The starting design was an 83-residue minibinder that laid two helices against its target, a DUF6884 domain-containing protein from Deinococcus.

Target sequence: MTHRSQLEQKGDTVVLVGCVKQKLARAVPAEQLYTSALFRKRARFAQMFGREWLILSALHGVIDPQHTTAPYDMTLKDMKKPERQLWAERVFQQVMPHLPAGSRVILLAGAKYSEFLGPKLQQAGFVIENPLANCCGLGTQQNWLAQAVDQQDW

Starting binder sequence: SKEAIIRILEMLIRETEEYYDALFQRAEELWEELRRLKASGSNDEETKKRIAYLETQIKKIYKEQRMYWKEIKEFRRMLEELQ

Co-folded model of the target and the binder:
């Protein structure tokens, strides 16, 4: 086979999905907590193309999508650089038990969530992909995600 | 009976979630201490040893949490098959 589809690569793939500020007002499974259309499209993408997917939280680091999580009001954008670096180290340690050797990691998160975490994962030897890196804005990102899910490839 | 198995699985899920949550909380405490040590700027050998110890304990916690989360997912899958 000269080309592997994204569904054929699913078994090797973990997807990390960045959270958003807007949340429900009560504790629910984390996958239901975040209310934006962008988050929901990232989650659908992650479920289709990842063996496993995890949510990146400014407060908690990594959250399993089914774990009941209370709303919180925190964003990496309000953190100073040393705090964002420590956050990335925390996430790196949390995610390592989910990443066997040879795993591919897809990052669906904003720049502040990716800036220190991406290099850490790459230096550890994982294949890192950020398919939204070249999208110019929220509408373009949402359209790209929807098209990838609809086509079951990208 | 099928109902008895369901009640056992529900109990196992709740108990395992409690262990998971306790480990989550313990990791939060260790990260807070690690943050304070790094913010202090101290570079003496006692501080370096404490940081290394905390980092080791945090890694152990996350491995154990992963084990419990896998168990929870399996118990939930079994529960869904019975219902």
């Amino acid at each position: 086979m000269t080309h592997r589809s994204q569904l054929e690569q699913k078994g090797d793939t973990v997807v990390l999905v960045g959270c958003v500020k807007q949340k429900l007002a009560r504790a629910v499974p984390a996958e239901q907590l975040y209310t934006s259309a962008l988050f929901r499209k990232r989650a659908r993408f992650a479920q289709m193309f990842g063996r496993e997917w995890l949510i990146l939280s400014a407060l908690h680091g990594v959250i399993d999508p089914q774990h009941t999580t209370a709303p919180y009001d925190m964003t990496l954008k309000d953190m100073k650089k040393p705090e964002r670096q420590l956050w990335a180290e925390r996430v790196f340690q949390q995610v390592m038990p989910h990443l066997p050797a040879g795993s591919r990691v897809i990052l669906l998160a904003g720049a502040k969530y990716s800036e220190f975490l991406g290099p850490k994962l790459q230096q550890a030897g994982f294949v890192i992909e950020n398919p939204l890196a070249n999208c110019c804005g929220l509408g373009t990102q949402q359209n790209w995600l929807a098209q990838a899910v609809d086509q079951q490839d990208w | 009976s099928k109902e008895a198995i369901i009640r056992i699985l529900e109990m196992l899920i709740r108990e395992t979630e409690e262990y998971y949550d306790a480990l989550f909380q313990r990791a939060e405490e260790l990260w807070e201490e690690l943050r304070r040590l790094k913010a202090s700027g101290s570079n003496d050998e006692e501080t370096k040893k404490r940081i290394a110890y905390l980092e080791t304990q945090i890694k152990k916690i996350y491995k154990e949490q992963r084990m419990y989360w896998k168990e929870i997912k399996e118990f939930r899958r079994m529960l869904e098959e019975l219902q």

All structures and binding effects described here were computed, and none was measured. On the binder's first helix, Tyr20 and Asp21 met target His67, Phe24 and Glu28 met target His60, and Glu28 also formed a salt bridge with target Arg90. Binder Trp31, Arg35 and Lys38 gathered around Leu86 on a target helix. On the binder's second helix, Lys59, Tyr62 and Arg66 followed the target from Gln93 to His98, while Trp69 and Lys73 reached the target loop bearing Asp64.

In the first trial, phenylalanine in place of binder Trp31 greatly weakened predicted binding. The tryptophan had spanned target Leu86, Glu89, Arg90 and Gln93, and with the smaller ring the binder could not be placed reliably. That broad coverage may have been needed in the starting interface, which was retained.

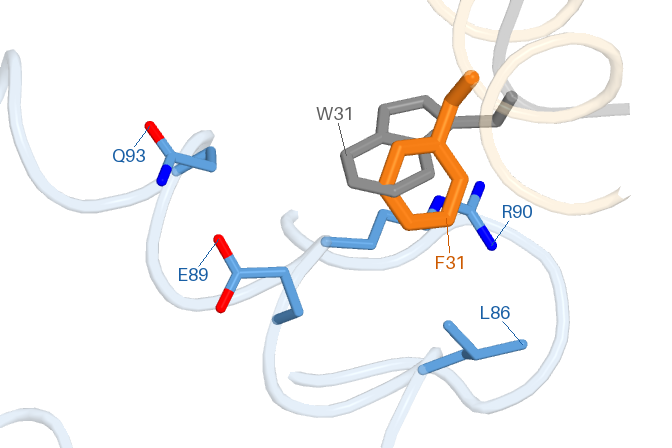
Phenylalanine (orange) in place of binder Trp31 (gray), with target Leu86, Glu89, Arg90 and Gln93 in blue. Only one of the repeated predictions is pictured each time, with dashes for its possible hydrogen bonds; a bond that most other predictions lack is treated as absent in the text.

Against the target, histidine in place of binder Arg66 made for a better predicted binder. The arginine had formed a salt bridge with target Glu52 and a hydrogen bond to His98, but lay close to the target's positively charged Arg51. Histidine kept only the packing against target Pro97 and His98, while binder Arg76 gained a salt bridge with target Asp64 and a hydrogen bond to Gln66. Relief of charge repulsion may have contributed, and the mutation was carried forward.

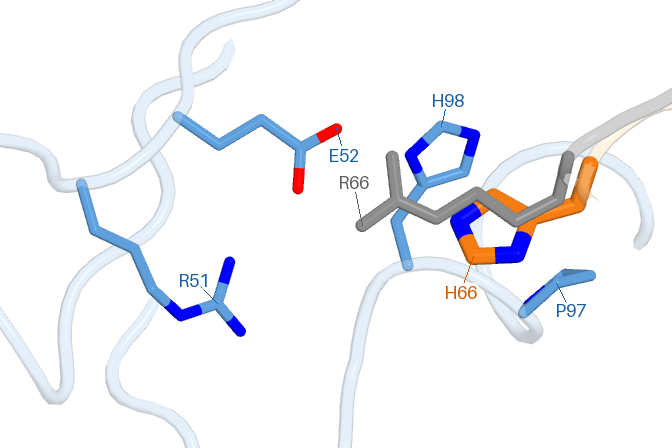
Histidine in place of binder Arg66, with target Arg51, Glu52, Pro97 and His98.

The variant with glutamate in place of binder Arg35 and methionine in place of Arg76 was predicted to associate far less readily than the running best. The arginines had contacted target Leu86 and the Asp64 loop, respectively, and no dependable binding arrangement emerged without them. Neither mutation could be blamed alone, and both were dropped.

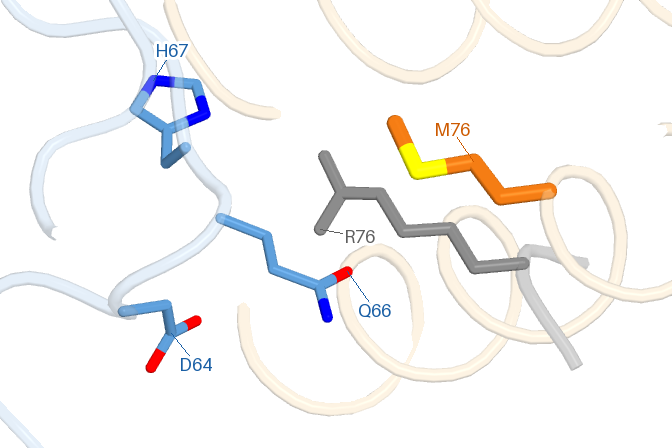
Methionine in place of binder Arg76, with target Asp64, Gln66 and His67.

For glutamate in place of binder Arg76, predicted affinity showed a steep decline from the running best. The bonds to target Asp64 and Gln66 disappeared, leaving a glancing contact with Gln66. An acidic side chain was probably repelled by target Asp64, and the arginine stayed.

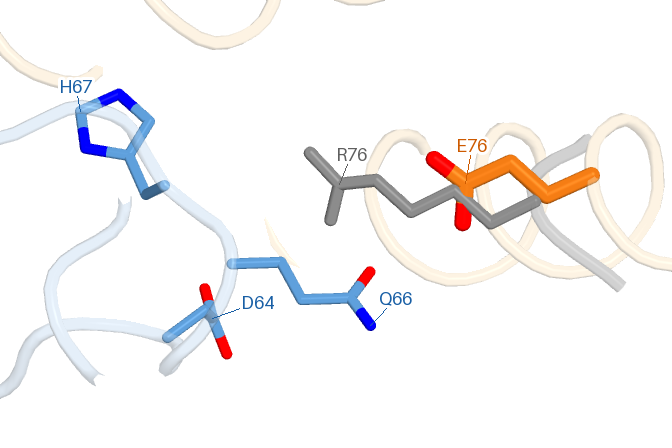
Glutamate in place of binder Arg76, with target Asp64, Gln66 and His67.

Judged against the running best, asparagine in place of binder Lys59 together with leucine in place of Lys73 conferred greatly diminished predicted binding. Lys59 had rested against target Gln93, and Lys73 had made a salt bridge with target Asp64 and a hydrogen bond to Gln66. The variant's placement was uncertain, and the pair was discarded with its separate effects unresolved.

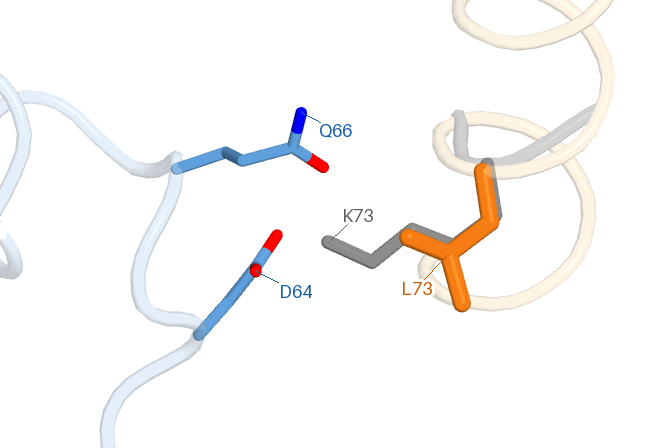
Leucine in place of binder Lys73, laid onto the earlier design's pose beside target Asp64 and Gln66.

Threonine in place of binder Lys73 pushed predicted binding sharply downward. Again no reliable complex was obtained. Like leucine, threonine lacked the charge and reach to pair with target Asp64, which suggested that the lysine's polar contacts mattered. The lysine was kept.

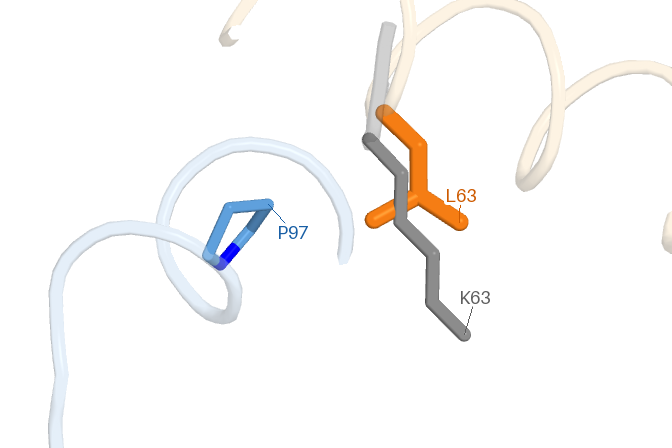
Leucine in place of binder Lys63, with target Pro97.

That threonine trial was the seventh; in the sixth, just before it, leucine in place of binder Lys63 had greatly weakened predicted binding against the same running best. The lysine had only grazed target Pro97, whereas leucine settled against it. This added contact did not explain the loss, and the mutation was rejected.

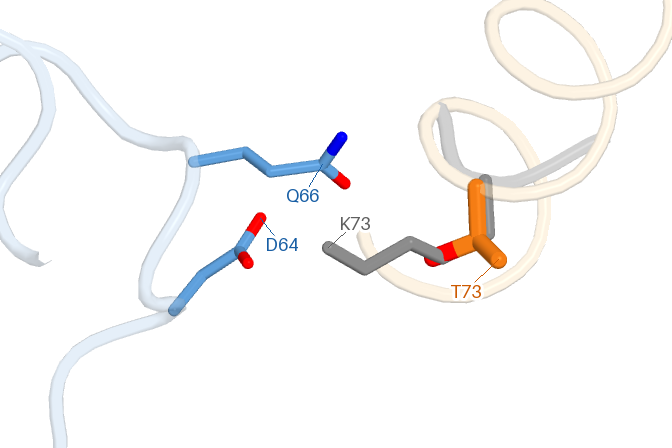
Threonine in place of binder Lys73, laid onto the earlier design's pose beside target Asp64 and Gln66.

Histidine in place of binder Tyr20, combined with leucine in place of Glu28, made for a far worse predicted binder. The tyrosine had leaned on target His67, and the glutamate had paired with target Arg90. Leucine could not supply that salt bridge, but with two mutations and no trustworthy structure the cause remained open. Neither was kept.

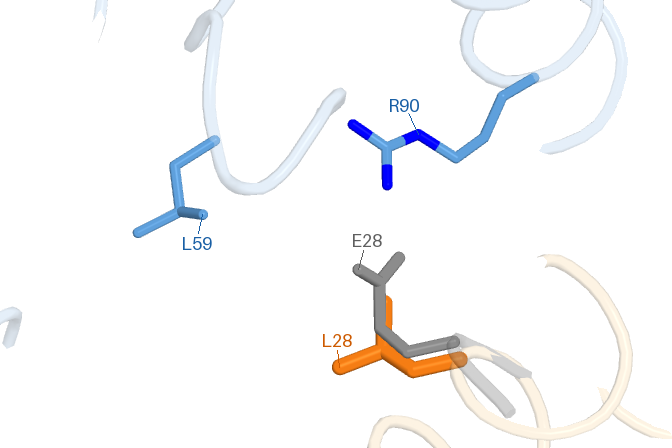
Leucine in place of binder Glu28, laid onto the earlier design's pose beside target Leu59 and Arg90.

With histidine in place of Tyr62, the binder was expected to associate much less readily than the running best. The tyrosine had lain across target Gln93 and Gln94, and the variant had no well-defined position on the target. The smaller, more polar ring may have covered this helix poorly. Tyrosine remained.

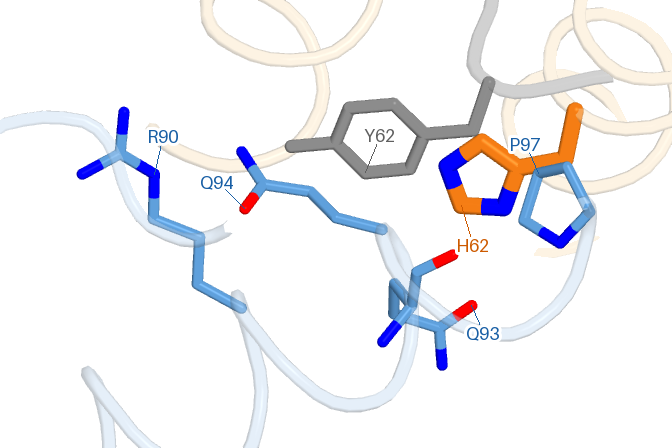
Histidine in place of binder Tyr62, with target Arg90, Gln93, Gln94 and Pro97.

For aspartate in place of binder Glu28 with lysine in place of Arg35, predicted affinity showed little departure from the running best. Both mutations conserved charge. Aspartate still paired with target Arg90, and lysine stayed against target Leu86 while adding a salt bridge with Glu83. The extra bond brought no evident net benefit, and the pair was not adopted.

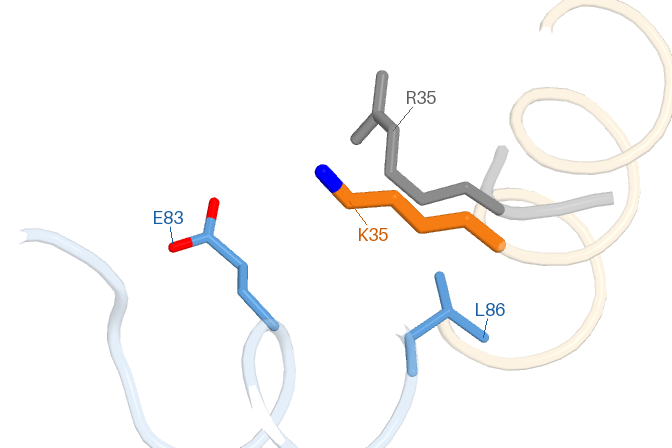
Lysine in place of binder Arg35, with target Glu83 and Leu86.

Judged against the running best, phenylalanine in place of binder Trp31 with tyrosine in place of Trp69 conferred improved predicted binding. Tyrosine preserved the packing against target Glu52, Asp64 and His98 and added a hydrogen bond to Glu52, a suitable partner for its hydroxyl. Phenylalanine covered only target Leu86 and Arg90. Elsewhere, binder Tyr62 gained a hydrogen bond to target Arg90, and binder Arg76 lost its salt bridge. Since phenylalanine alone had fared badly, its effect apparently depended on the surrounding interface. Both mutations were carried forward.

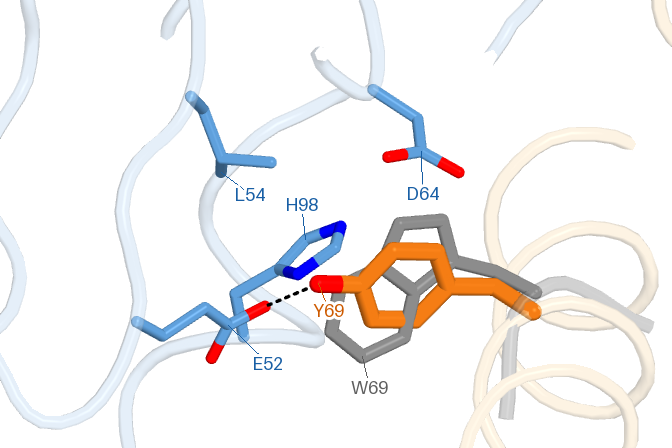
Tyrosine in place of binder Trp69, with target Glu52, Leu54, Asp64 and His98.

Methionine in place of binder Phe24 and aspartate in place of Glu28 together pushed predicted binding upward. Each kept its predecessor's partners, methionine lying against target His60 and His67 and aspartate bonding to target His60 and Arg90. New hydrogen bonds joined binder Tyr20 to the backbone of target Asp64 and binder Glu17 to target His67, although Glu17 also approached the like charge of Asp64. A flexible side chain and a shorter acid may have let the first helix seat better. This variant became the running best.

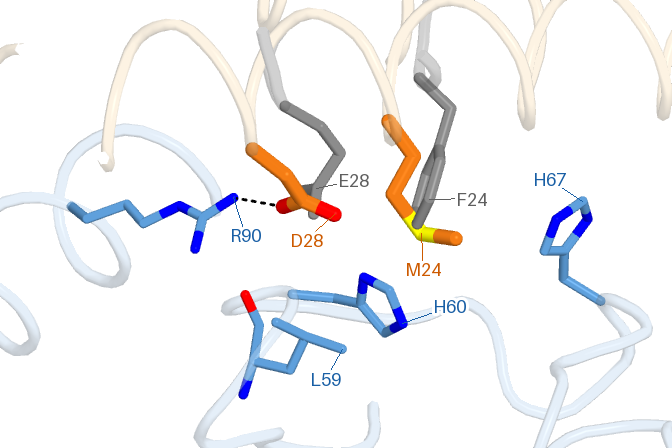
Methionine in place of binder Phe24 and aspartate in place of Glu28, with target Leu59, His60, His67 and Arg90.

Serine in place of binder Tyr69 severely weakened predicted binding. Serine made a hydrogen bond to target Asp64 but gave up the one to Glu52, along with the ring's packing against target Glu52, Leu54, Asp64 and His98. A hydroxyl without aromatic bulk seemed insufficient, and tyrosine was retained.

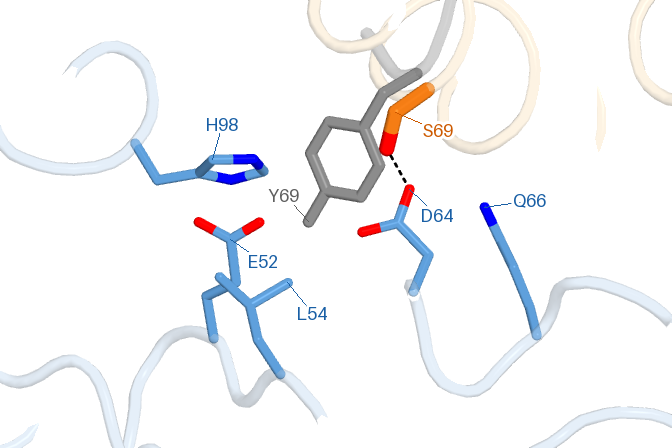
Serine in place of binder Tyr69, with target Glu52, Leu54, Asp64, Gln66 and His98.

Serine in place of binder Ile58 made for an essentially unchanged binder in the predictions. Neither side chain at this second-helix position touched the target consistently. Binder Tyr62 lost its contacts with target Arg90 while binder Phe31 gained one with target Trp87, and the running best stood.

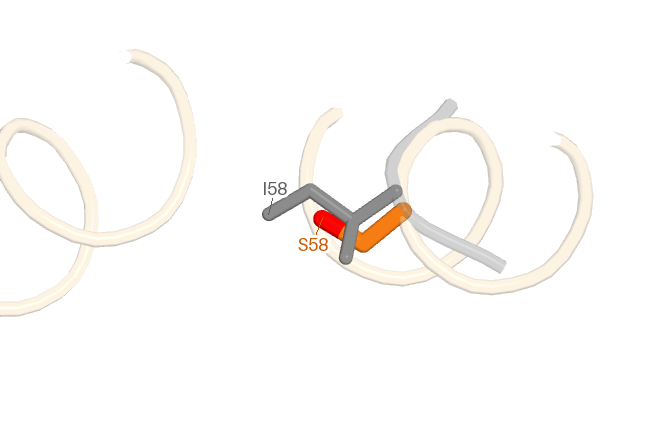
Serine in place of binder Ile58, with no target residue near enough to be drawn.

The variant with methionine in place of binder Leu34 was predicted to associate about as readily as the running best. The longer side chain reached from the first helix to rest on target Leu86, which leucine had only brushed. The fuller contact gave no clear advantage and was not kept.

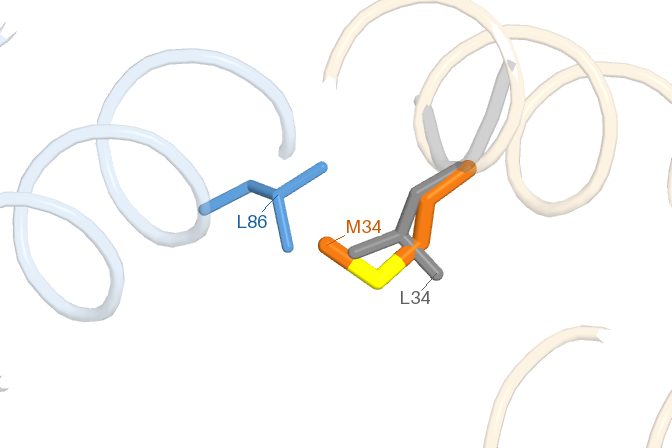
Methionine in place of binder Leu34, with target Leu86.

For tryptophan in place of binder Met24 with alanine in place of Arg35, computed affinity showed a large decline from the running best. Tryptophan kept target His60 and His67 and added Ile63, whereas alanine lost the salt bridge that arginine by then made with target Glu83 and most of the contact with Leu86. Binder Glu17 also lost its bond to target His67. Either crowding at the loop or the missing arginine could have been responsible, and both mutations were discarded.

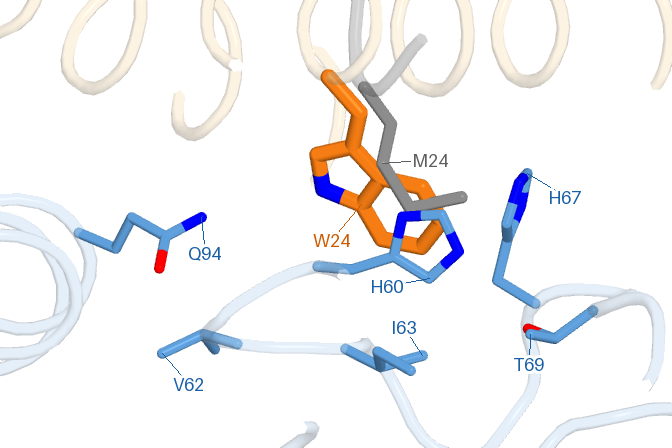
Tryptophan in place of binder Met24, with target residues including His60, Ile63 and His67.

Relative to the running best, alanine in place of binder Lys59 conferred no appreciable change in predicted binding. The contact with target Gln93 vanished and thus appeared dispensable, hinting that the earlier loss on replacing both lysines owed more to binder position 73. The alanine was not adopted.

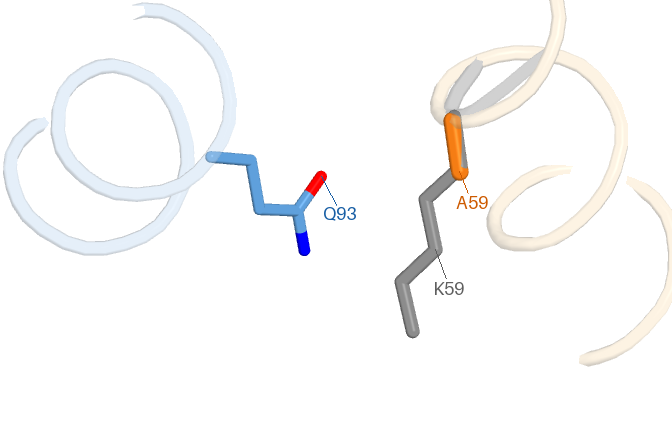
Alanine in place of binder Lys59, with target Gln93.

Arginine in place of binder Met24 and asparagine in place of Gln65 pushed predicted binding far downward. Arginine traded packing on the two target histidines for hydrogen bonds to the backbone of target His60 and Val62, and asparagine lost a marginal contact with target Gln94. The binder shifted, and its Tyr20 parted from target Asp64. A charged group may have suited this packing site poorly, though its effect was not isolated. The pair was rejected.

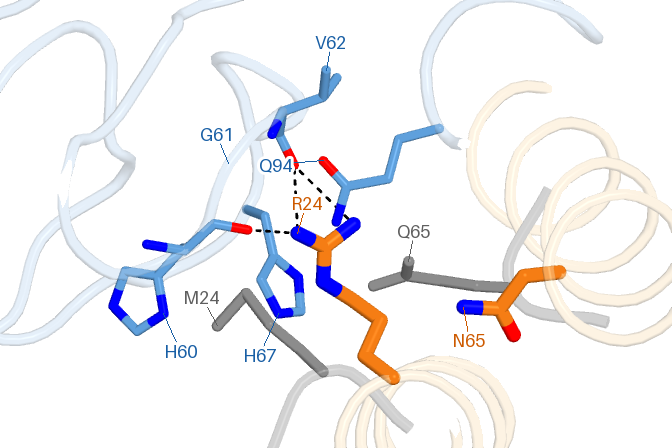
Arginine in place of binder Met24 and asparagine in place of Gln65, with target His60, Gly61, Val62, His67 and Gln94.

Tryptophan in place of binder Phe31 had little effect on predicted binding. The restored ring regained target Glu89 and Gln93, while binder Asp28 and Tyr62 lost packing against target His60 and Arg90, respectively. Either ring therefore served at this stage, suggesting that binder Tyr69 had driven the earlier joint gain. Phenylalanine stayed.

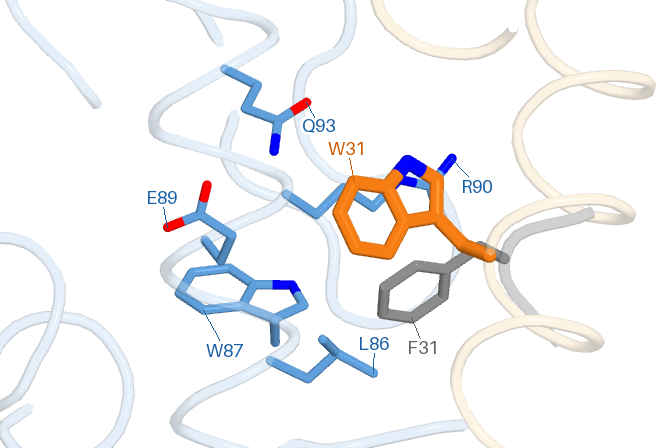
Tryptophan in place of binder Phe31, with target Leu86, Trp87, Glu89, Arg90 and Gln93.

The best design overall came from the twelfth trial and differed from the start at Met24, Asp28, Phe31, His66 and Tyr69. It was predicted to bind far better than the starting design, through a confidently modelled interface.

Final binder sequence: SKEAIIRILEMLIRETEEYYDALMQRADELFEELRRLKASGSNDEETKKRIAYLETQIKKIYKEQHMYYKEIKEFRRMLEELQ

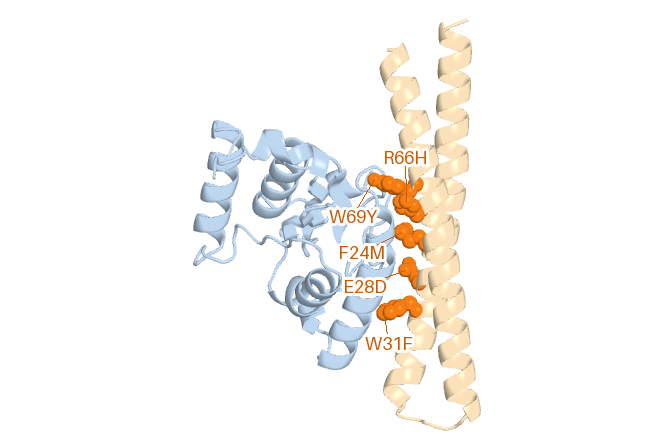
The final complex, with the target in pale blue, the binder in pale orange and the side chains that differ from the start as orange spheres.

On the binder's first helix, the predictions favored Tyr20 and Asp21 against target His67, a flexible nonpolar residue at 24 against target His60 and His67, and an acid at 28 for target Arg90. They also favored an aromatic ring at binder position 31 and a long basic side chain at 35, near target Leu86 and Glu83. On the second helix, they favored tyrosine at 62 over the target's glutamines, histidine rather than arginine at 66 near target Arg51, a hydrogen-bonding aromatic at 69 for target Glu52, and basic residues at 73 and 76 beside the target's Asp64 loop.

The predictions disfavored an acid at binder position 76, a short neutral residue at 73, a small one at 69, histidine at 62 and leucine at 63. Tryptophan and arginine at 24 also fared badly, although the evidence at binder positions 20, 24, 28 and 35 came only from paired mutations. Binder positions 34, 58 and 59 tolerated the single mutations tried, and an added contact was not in itself a sign of better predicted binding.